# Substitutions in a helical minibinder against Vibrio flavodoxin

This site on a flavodoxin from Vibrio posed a problem of mixed chemistry. Its helices and loops presented hydrophobic side chains among acidic, basic and neutral polar ones, so a binder had to cover the nonpolar surface while leaving the polar groups with partners or access to water. The structures and effects described here come from a structural model and, however plausible, remain unverified by experiment.

Target sequence: MNHPLPSVIDDKNQWLLDQVNVEFPTKESLIGRDLYQTALTEKQYKMWSGDTSLAPVVDELYLVDFHRLTIMFSILQAKQWPAEQDQAHLIEFFTQIILSDAHQLYVGFHGNTPVTAAIVTDKDESVLISDIVIPPTDNAQFKSSFCQQILTLKENVNLDNLWVEV

Starting binder sequence: MKKELEKEFRKAFSQLLKPAAKDKISSEMFDIIEEFLEVYYSFRTSTGDPDELWERAEELFEEFKKLQ

Predicted starting complex, target first:
Amino acid sequence: MNHPLPSVIDDKNQWLLDQVNVEFPTKESLIGRDLYQTALTEKQYKMWSGDTSLAPVVDELYLVDFHRLTIMFSILQAKQWPAEQDQAHLIEFFTQIILSDAHQLYVGFHGNTPVTAAIVTDKDESVLISDIVIPPTDNAQFKSSFCQQILTLKENVNLDNLWVEV
Amino acid sequence: MKKELEKEFRKAFSQLLKPAAKDKISSEMFDIIEEFLEVYYSFRTSTGDPDELWERAEELFEEFKKLQ
Repeated sequence: MNHPLPSVIDDKNQWLLDQVNVEFPTKESLIGRDLYQTALTEKQYKMWSGDTSLAPVVDELYLVDFHRLTIMFSILQAKQWPAEQDQAHLIEFFTQIILSDAHQLYVGFHGNTPVTAAIVTDKDESVLISDIVIPPTDNAQFKSSFCQQILTLKENVNLDNLWVEV
Repeated sequence: MKKELEKEFRKAFSQLLKPAAKDKISSEMFDIIEEFLEVYYSFRTSTGDPDELWERAEELFEEFKKLQ
């Protein structure tokens, strides 16, 4: 199915890139922003068509509302870049996020270990699940199951216009 | 005045975050980074007195240095 990409993608990207658009940003956070921005050119998206009966794949799933979880979220995201110096810059970038109701951050756990992360943007009748981090897995349904766990936690999600980053 | 404090907050937080990409962050260091982020977040969202927030941030930064 070849649908035009929804504006919620641009909304999320602009919101996140703007978190370091301040008078005195650190060089590290700006390098992290540029690394993130470069990676955006390779991202692909598809409409949600998954089965809502998938079994859960993480033990605990939290909406990020404490700063410990923000730090864990940032580390999980940064690990997507293989170089340790890039990871440090991206941690500085992601920790600049000011939480908002329109852009909800999630972290999933196996026991005491954070292993999954995502951003959910809900705006203008469109929903986007993006910036999805999962552990290495042989389970082809892991990402879909993680997304389903997020959807179970949220209320009033418009499933007819839900997009997922591939 | 608030602009100068924001610059100092950002410089200090950047120093605290440098070990975060490494395996050698103790739980005590993580707790300090977490509290610093809470104070810095309050500063960025204008929740509280900026001078009091910076005073607490300086205390946390000095505590962090003692752990290194």

The 68-residue binder met the site with two helices. Helix 1 ran past target E23, F24, E28 and the stretch from Q87 to Q96, while helix 2 faced target H67 to M72 and Q96 to L99. Each round was compared with the baseline, the best design up to that point, and substitutions were carried forward only where stated.

## Round 1: L17R

L17R was predicted to be strongly deleterious. The leucine, on helix 1, had packed against target I91, E92 and T95, whereas the arginine variant could not be docked with confidence. Despite the nearby glutamate, a long, charged side chain probably fitted this partly nonpolar patch poorly.

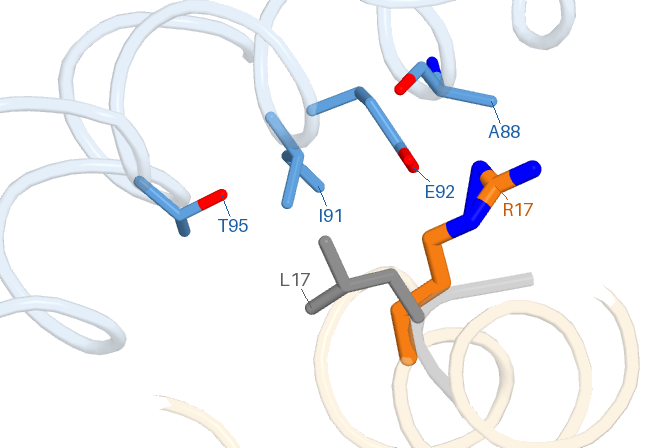
Binder L17R near target I91, E92 and T95, with the old side chain in gray, the new one in orange and target residues in blue. In every panel, a dashed line is a polar contact in that particular model; the description keeps to bonds found in a majority of the models.

## Round 2: E34R/Y41R

The helix 2 pair E34R/Y41R was also predicted to be highly deleterious. Binder E34 had formed a salt bridge with target R68, and Y41 had packed on target H67 and I98 while hydrogen bonding to the L99 backbone. No reliable binding arrangement emerged. Repulsion from R68 and loss of the aromatic ring were both plausible causes.

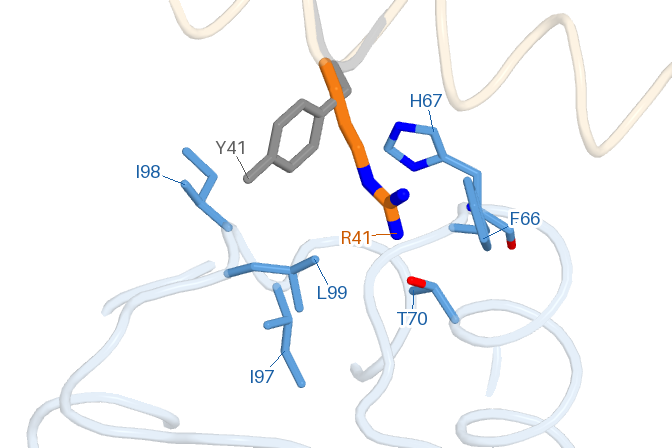
Y41R, with the variant overlaid on the earlier design's pose, beside target H67, I98 and L99.

## Round 3: A21L

A deleterious effect was predicted for A21L. The helix 1 alanine had rested on target Q87 and A88, and leucine additionally reached I91. However, the salt bridge from binder K18 to target E28 disappeared, as did binder Y41's backbone hydrogen bond, suggesting that the extra bulk shifted the binder.

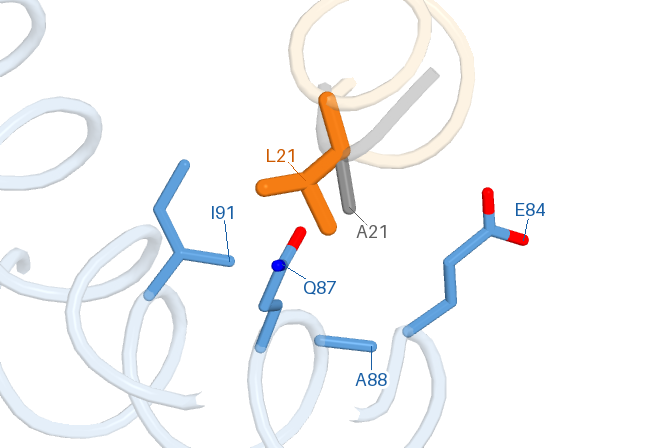
A21L with target Q87, A88 and I91.

## Round 4: Y41E

Y41E was predicted to be deleterious. Glutamate stayed against target H67 and hydrogen bonded to it, but gave up the tyrosine's contacts with target I98 and the L99 backbone. The new bond apparently could not replace a ring that spanned the gap between the target's helix and loop.

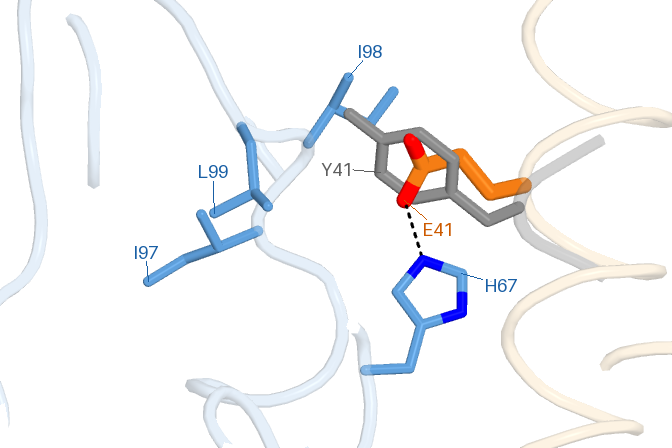
Y41E among target H67, I98 and L99.

## Round 5: A20I

For A20I, the prediction was strongly beneficial, and this variant became the baseline. Alanine on helix 1 had only grazed target I75 and I91, while isoleucine packed against both. It probably filled an underused hydrophobic space, outweighing the loss of contacts from binder F30 to target M72 and binder I33 to target I71.

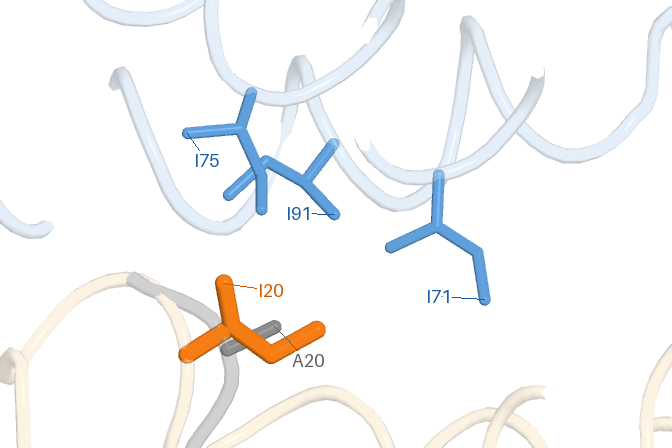
A20I facing target I71, I75 and I91.

## Round 6: F13H/S14H

Together, F13H/S14H were predicted to be strongly deleterious. On helix 1, H13 replaced phenylalanine's packing on target T95 with hydrogen bonds to T95 and Q96. H14 kept serine's hydrogen bond to target E92 and pressed against E28 and E92, while binder K18 lost its bridge to E28. Crowding was a possible cause, but this round could not separate the substitutions.

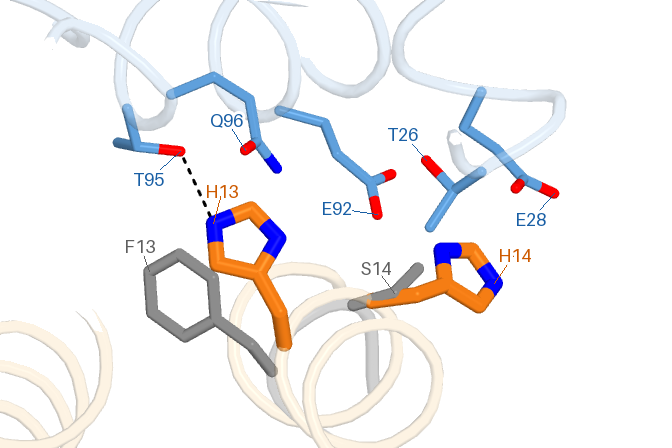
F13H/S14H alongside target E28, E92, T95 and Q96.

## Round 7: F30W

F30W had a large deleterious effect in the prediction. Phenylalanine on helix 2 had packed on target R68 and I71. Tryptophan kept I71 and reached I75 but left R68, and binder E34 lost contact with target H67. The larger ring probably could not sit as the smaller one had.

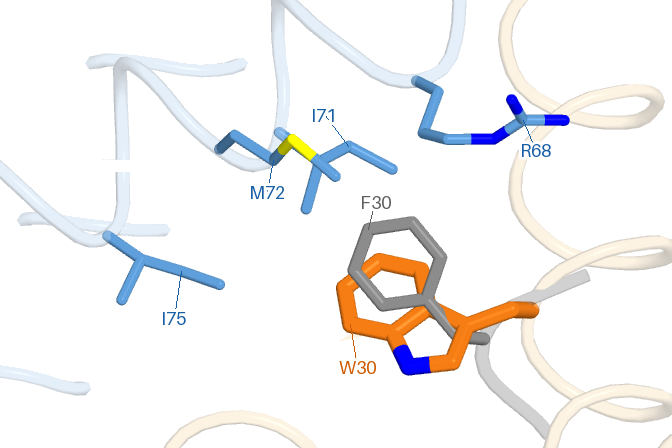
F30W against target R68, I71, M72 and I75.

## Round 8: K3R/R10I

The helix 1 combination K3R/R10I was predicted to be deleterious. R3 preserved the salt bridge to target E23. I10 packed on target V22 and T26 but could not make arginine's hydrogen bonds to Q96 and the F24 backbone. Their loss may have mattered, although binder E6 also came close to the like-charged target E23.

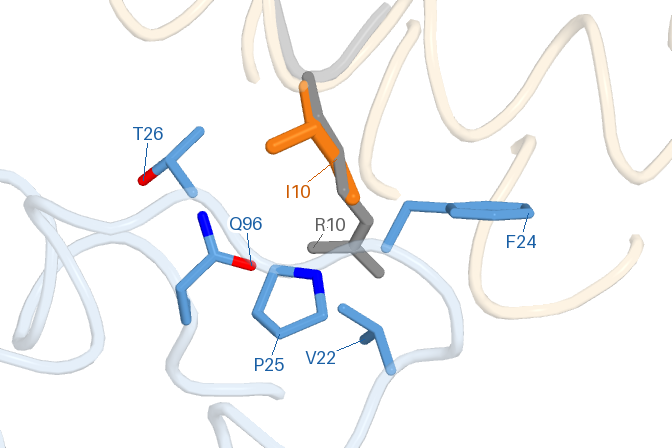
R10I near target V22, F24, T26 and Q96.

## Round 9: Y41E

On the baseline containing I20, Y41E was predicted to be strongly deleterious. Tyrosine's packing and its bond to the target L99 backbone gave way to just a hydrogen bond with target H67. Binder R44 also stopped packing on target Q96, suggesting a looser hold on this end of the site.

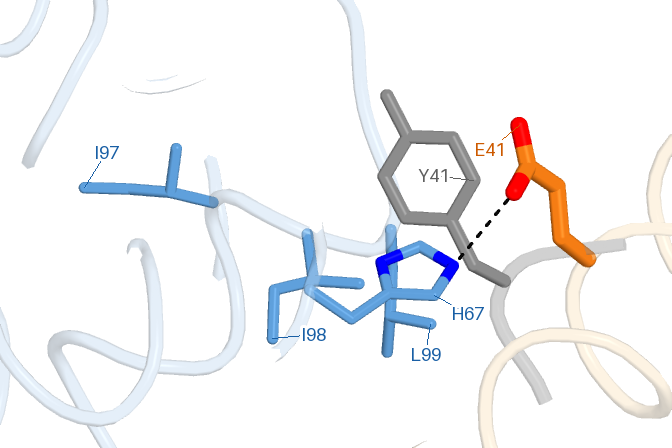
Y41E with target H67, I97, I98 and L99.

## Round 10: K3R/K22Q

K3R/K22Q was predicted to be neutral. At the start of helix 1, R3 retained the salt bridge to target E23 and added packing on F24. At the other end, Q22 lay against target E84 as lysine had. The existing interactions were preserved, consistent with the lack of change.

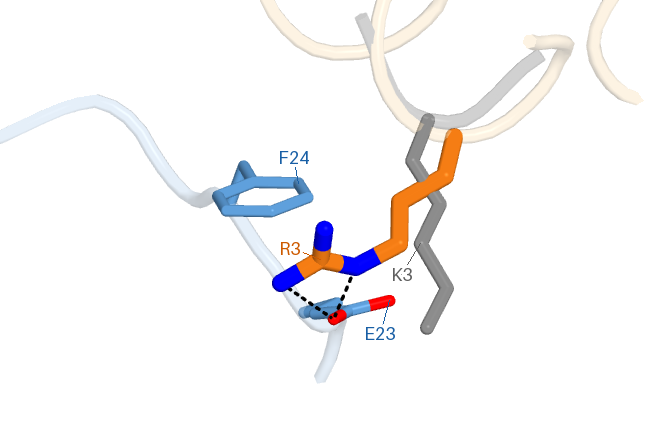
K3R beside target E23 and F24.

## Round 11: S14H

Alone, S14H was predicted to be severely deleterious. Histidine retained serine's hydrogen bond to target E92 and added packing on E28 and E92. Yet binder K18 lost its bridge to target E28, and binder Y40 its hydrogen bond to target Q96. Serine's advantage therefore seemed to be its small size, which left room for neighbouring interactions.

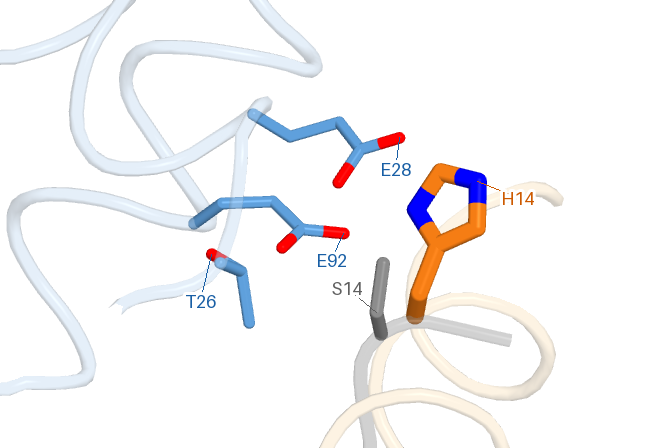
S14H near target T26, E28 and E92.

## Round 12: L17H

The predicted effect of L17H was strongly deleterious. Leucine in this baseline packed on target E92, and histidine added a hydrogen bond to it and contact with I91. Across the interface, however, binder Y40 and Y41 lost their hydrogen bonds to target Q96 and L99. The rigid, polar ring may have altered how the whole binder sat.

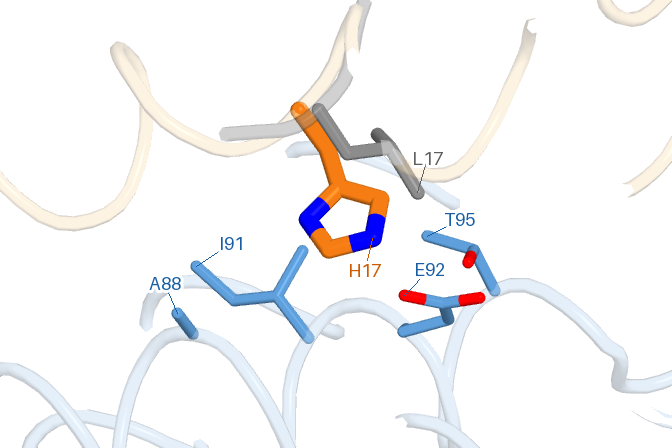
L17H among target A88, I91, E92 and T95.

## Round 13: R10Q/F13H

R10Q/F13H came out neutral in the prediction. Q10 kept arginine's hydrogen bond to target Q96 but lost the one to the F24 backbone. H13 retained packing on target T95 and hydrogen bonded to T95 and Q96, while binder L17 and I20 lost some packing. Gains and losses may have balanced. Histidine was thus tolerable at position 13, at least alongside Q10.

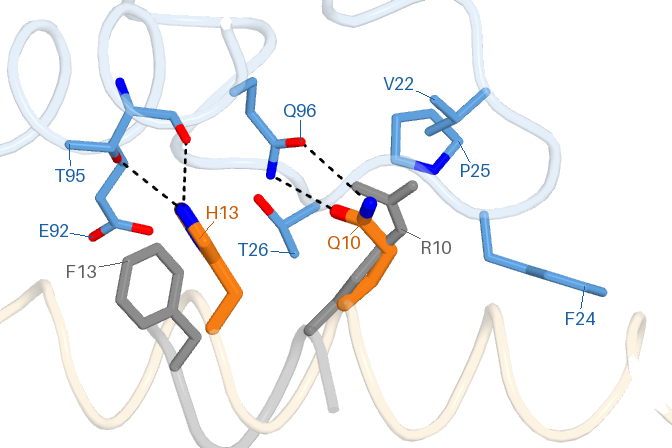
R10Q/F13H with target F24, E92, T95 and Q96.

## Round 14: F30Q

F30Q was predicted to be deleterious. Phenylalanine had covered target R68 and I71, whereas glutamine only brushed R68. Taken with the tryptophan result, this suggested that the position needed a hydrophobic side chain of about phenylalanine's size and shape.

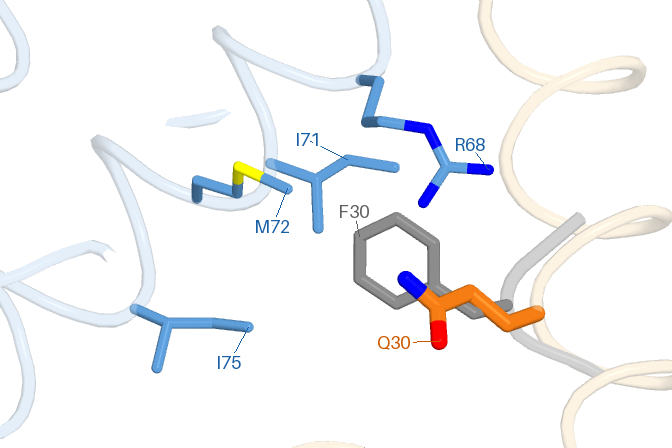
F30Q facing target R68 and I71.

## Round 15: E34A/G48K

A beneficial effect was predicted for E34A/G48K, and both substitutions joined I20 in the baseline. Alanine still packed on target R68 but gave up glutamate's salt bridge to it and contact with H67. Binder F30 and I33 regained their packing on target M72 and I71, respectively, perhaps because helix 2 could settle more closely. Loop position 48 made no persistent target contact before or after, but its contribution could not be excluded.

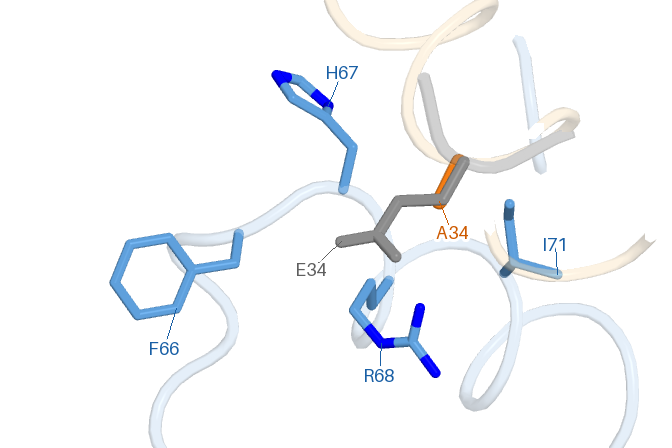
E34A beside target H67, R68 and I71.

## Round 16: S14H/L17V

S14H/L17V was predicted to be highly deleterious. Valine kept leucine's contact with target E92 and added I91. H14 again lay against target E28 and E92, and the bonds from binder K18 to target E28 and binder Y40 to target Q96 vanished. Since S14H alone had produced those losses, the round said little about valine.

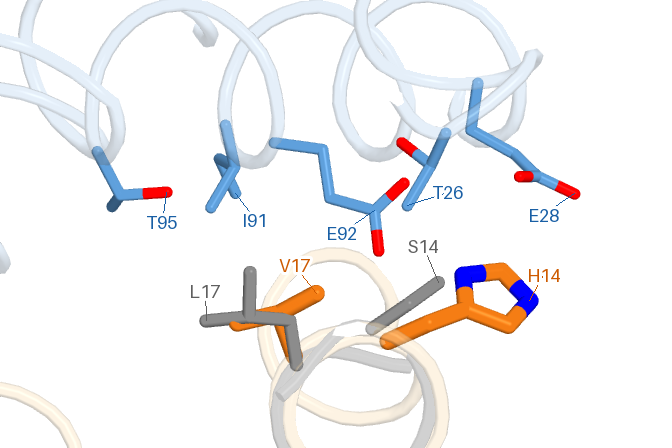
S14H/L17V near target E28, I91, E92 and T95.

## Round 17: S14H/Y41E

Combining S14H with Y41E gave a strongly deleterious prediction. H14 contacted target E28 and E92 as before, with the same losses at binder K18 and Y40. E41 packed on target H67 and I98 and hydrogen bonded to H67, but lacked tyrosine's bond to the L99 backbone. Each substitution had been unfavorable alone, and both probably contributed.

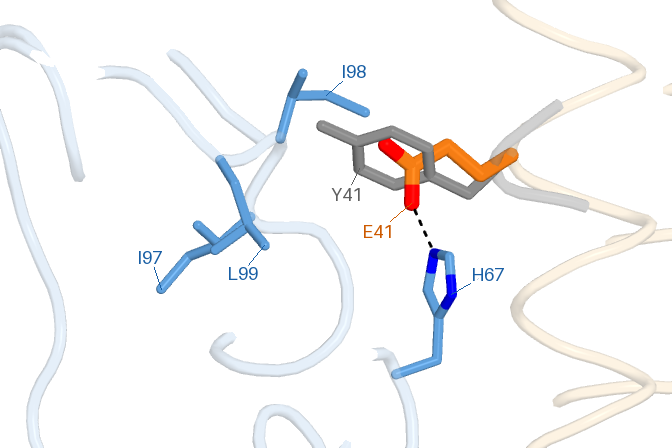
Y41E, from the S14H/Y41E variant, with target H67, I98 and L99.

## Round 18: Y41E

With A34 and K48 present, Y41E was still predicted to be deleterious. Glutamate again engaged target H67 and lost tyrosine's contacts with I98 and L99. The same direction of effect on successive baselines suggested that the need for tyrosine's reach was local to this position.

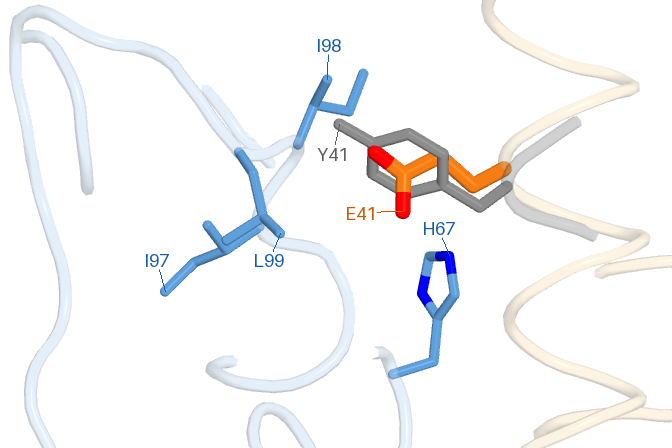
Y41E near target H67 and loop residues I97, I98 and L99.

## Round 19: S14K/I33Y

S14K/I33Y was predicted to be strongly deleterious. Binder S14 had hydrogen bonded to target E92, and I33 on helix 2 had packed on target I71. The variant had no dependable modelled placement. Both replacements were larger and might have crowded the interface, but neither was tested alone.

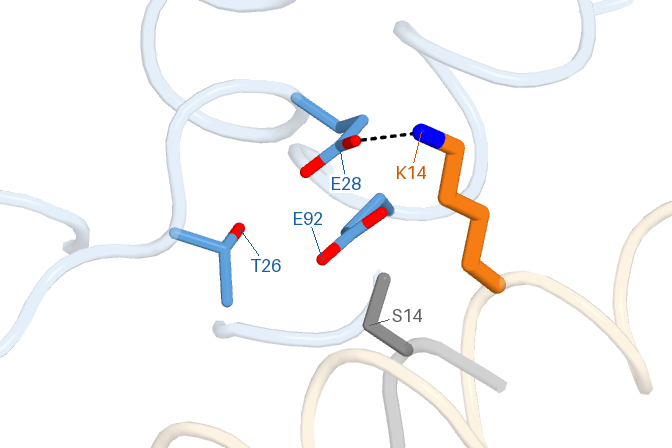
S14K beside target T26, E28 and E92.

## The final design

The best design carried A20I/E34A/G48K. It was predicted to be a large improvement on the start, with a confidently modelled interface.

Final binder sequence: MKKELEKEFRKAFSQLLKPIAKDKISSEMFDIIAEFLEVYYSFRTSTKDPDELWERAEELFEEFKKLQ

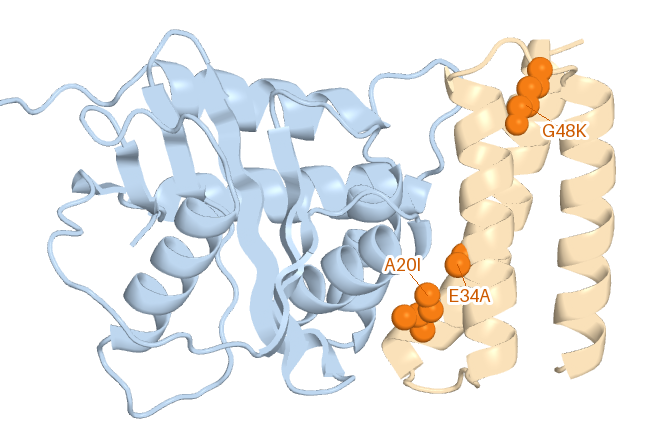
The final complex, with the target in pale blue, the binder in pale orange and the side chains changed by A20I/E34A/G48K as orange spheres.

## What this target wants from a binder

The predictions favored closely fitted hydrophobic packing on target I71, M72, I75 and I91. Binder I20 supplied the clearest gain, and F30 outperformed both tryptophan and glutamine. Binder I33 and L37 also covered this surface, though neither was varied alone. Leucine was preferred to arginine or histidine at binder position 17, and tyrosine to glutamate at 41, where it linked target H67 to I98 and the L99 backbone.

Small side chains were favored at binder positions 14 and 21: serine to hydrogen bond with target E92, and alanine to lie against target Q87 and A88. Alanine at 34 was favored in combination with K48, with binder D31 still pairing with target R68.

The polar contacts that appeared worth keeping were those from binder R10 and Y40 to target Q96, and from binder K18 to target E28. Binder positions 3 and 22 accepted polar replacements together, as did 10 and 13. Above all, the predictions argued against extra bulk at 14, 21 or 30, and against gaining a local contact at the cost of established interactions elsewhere.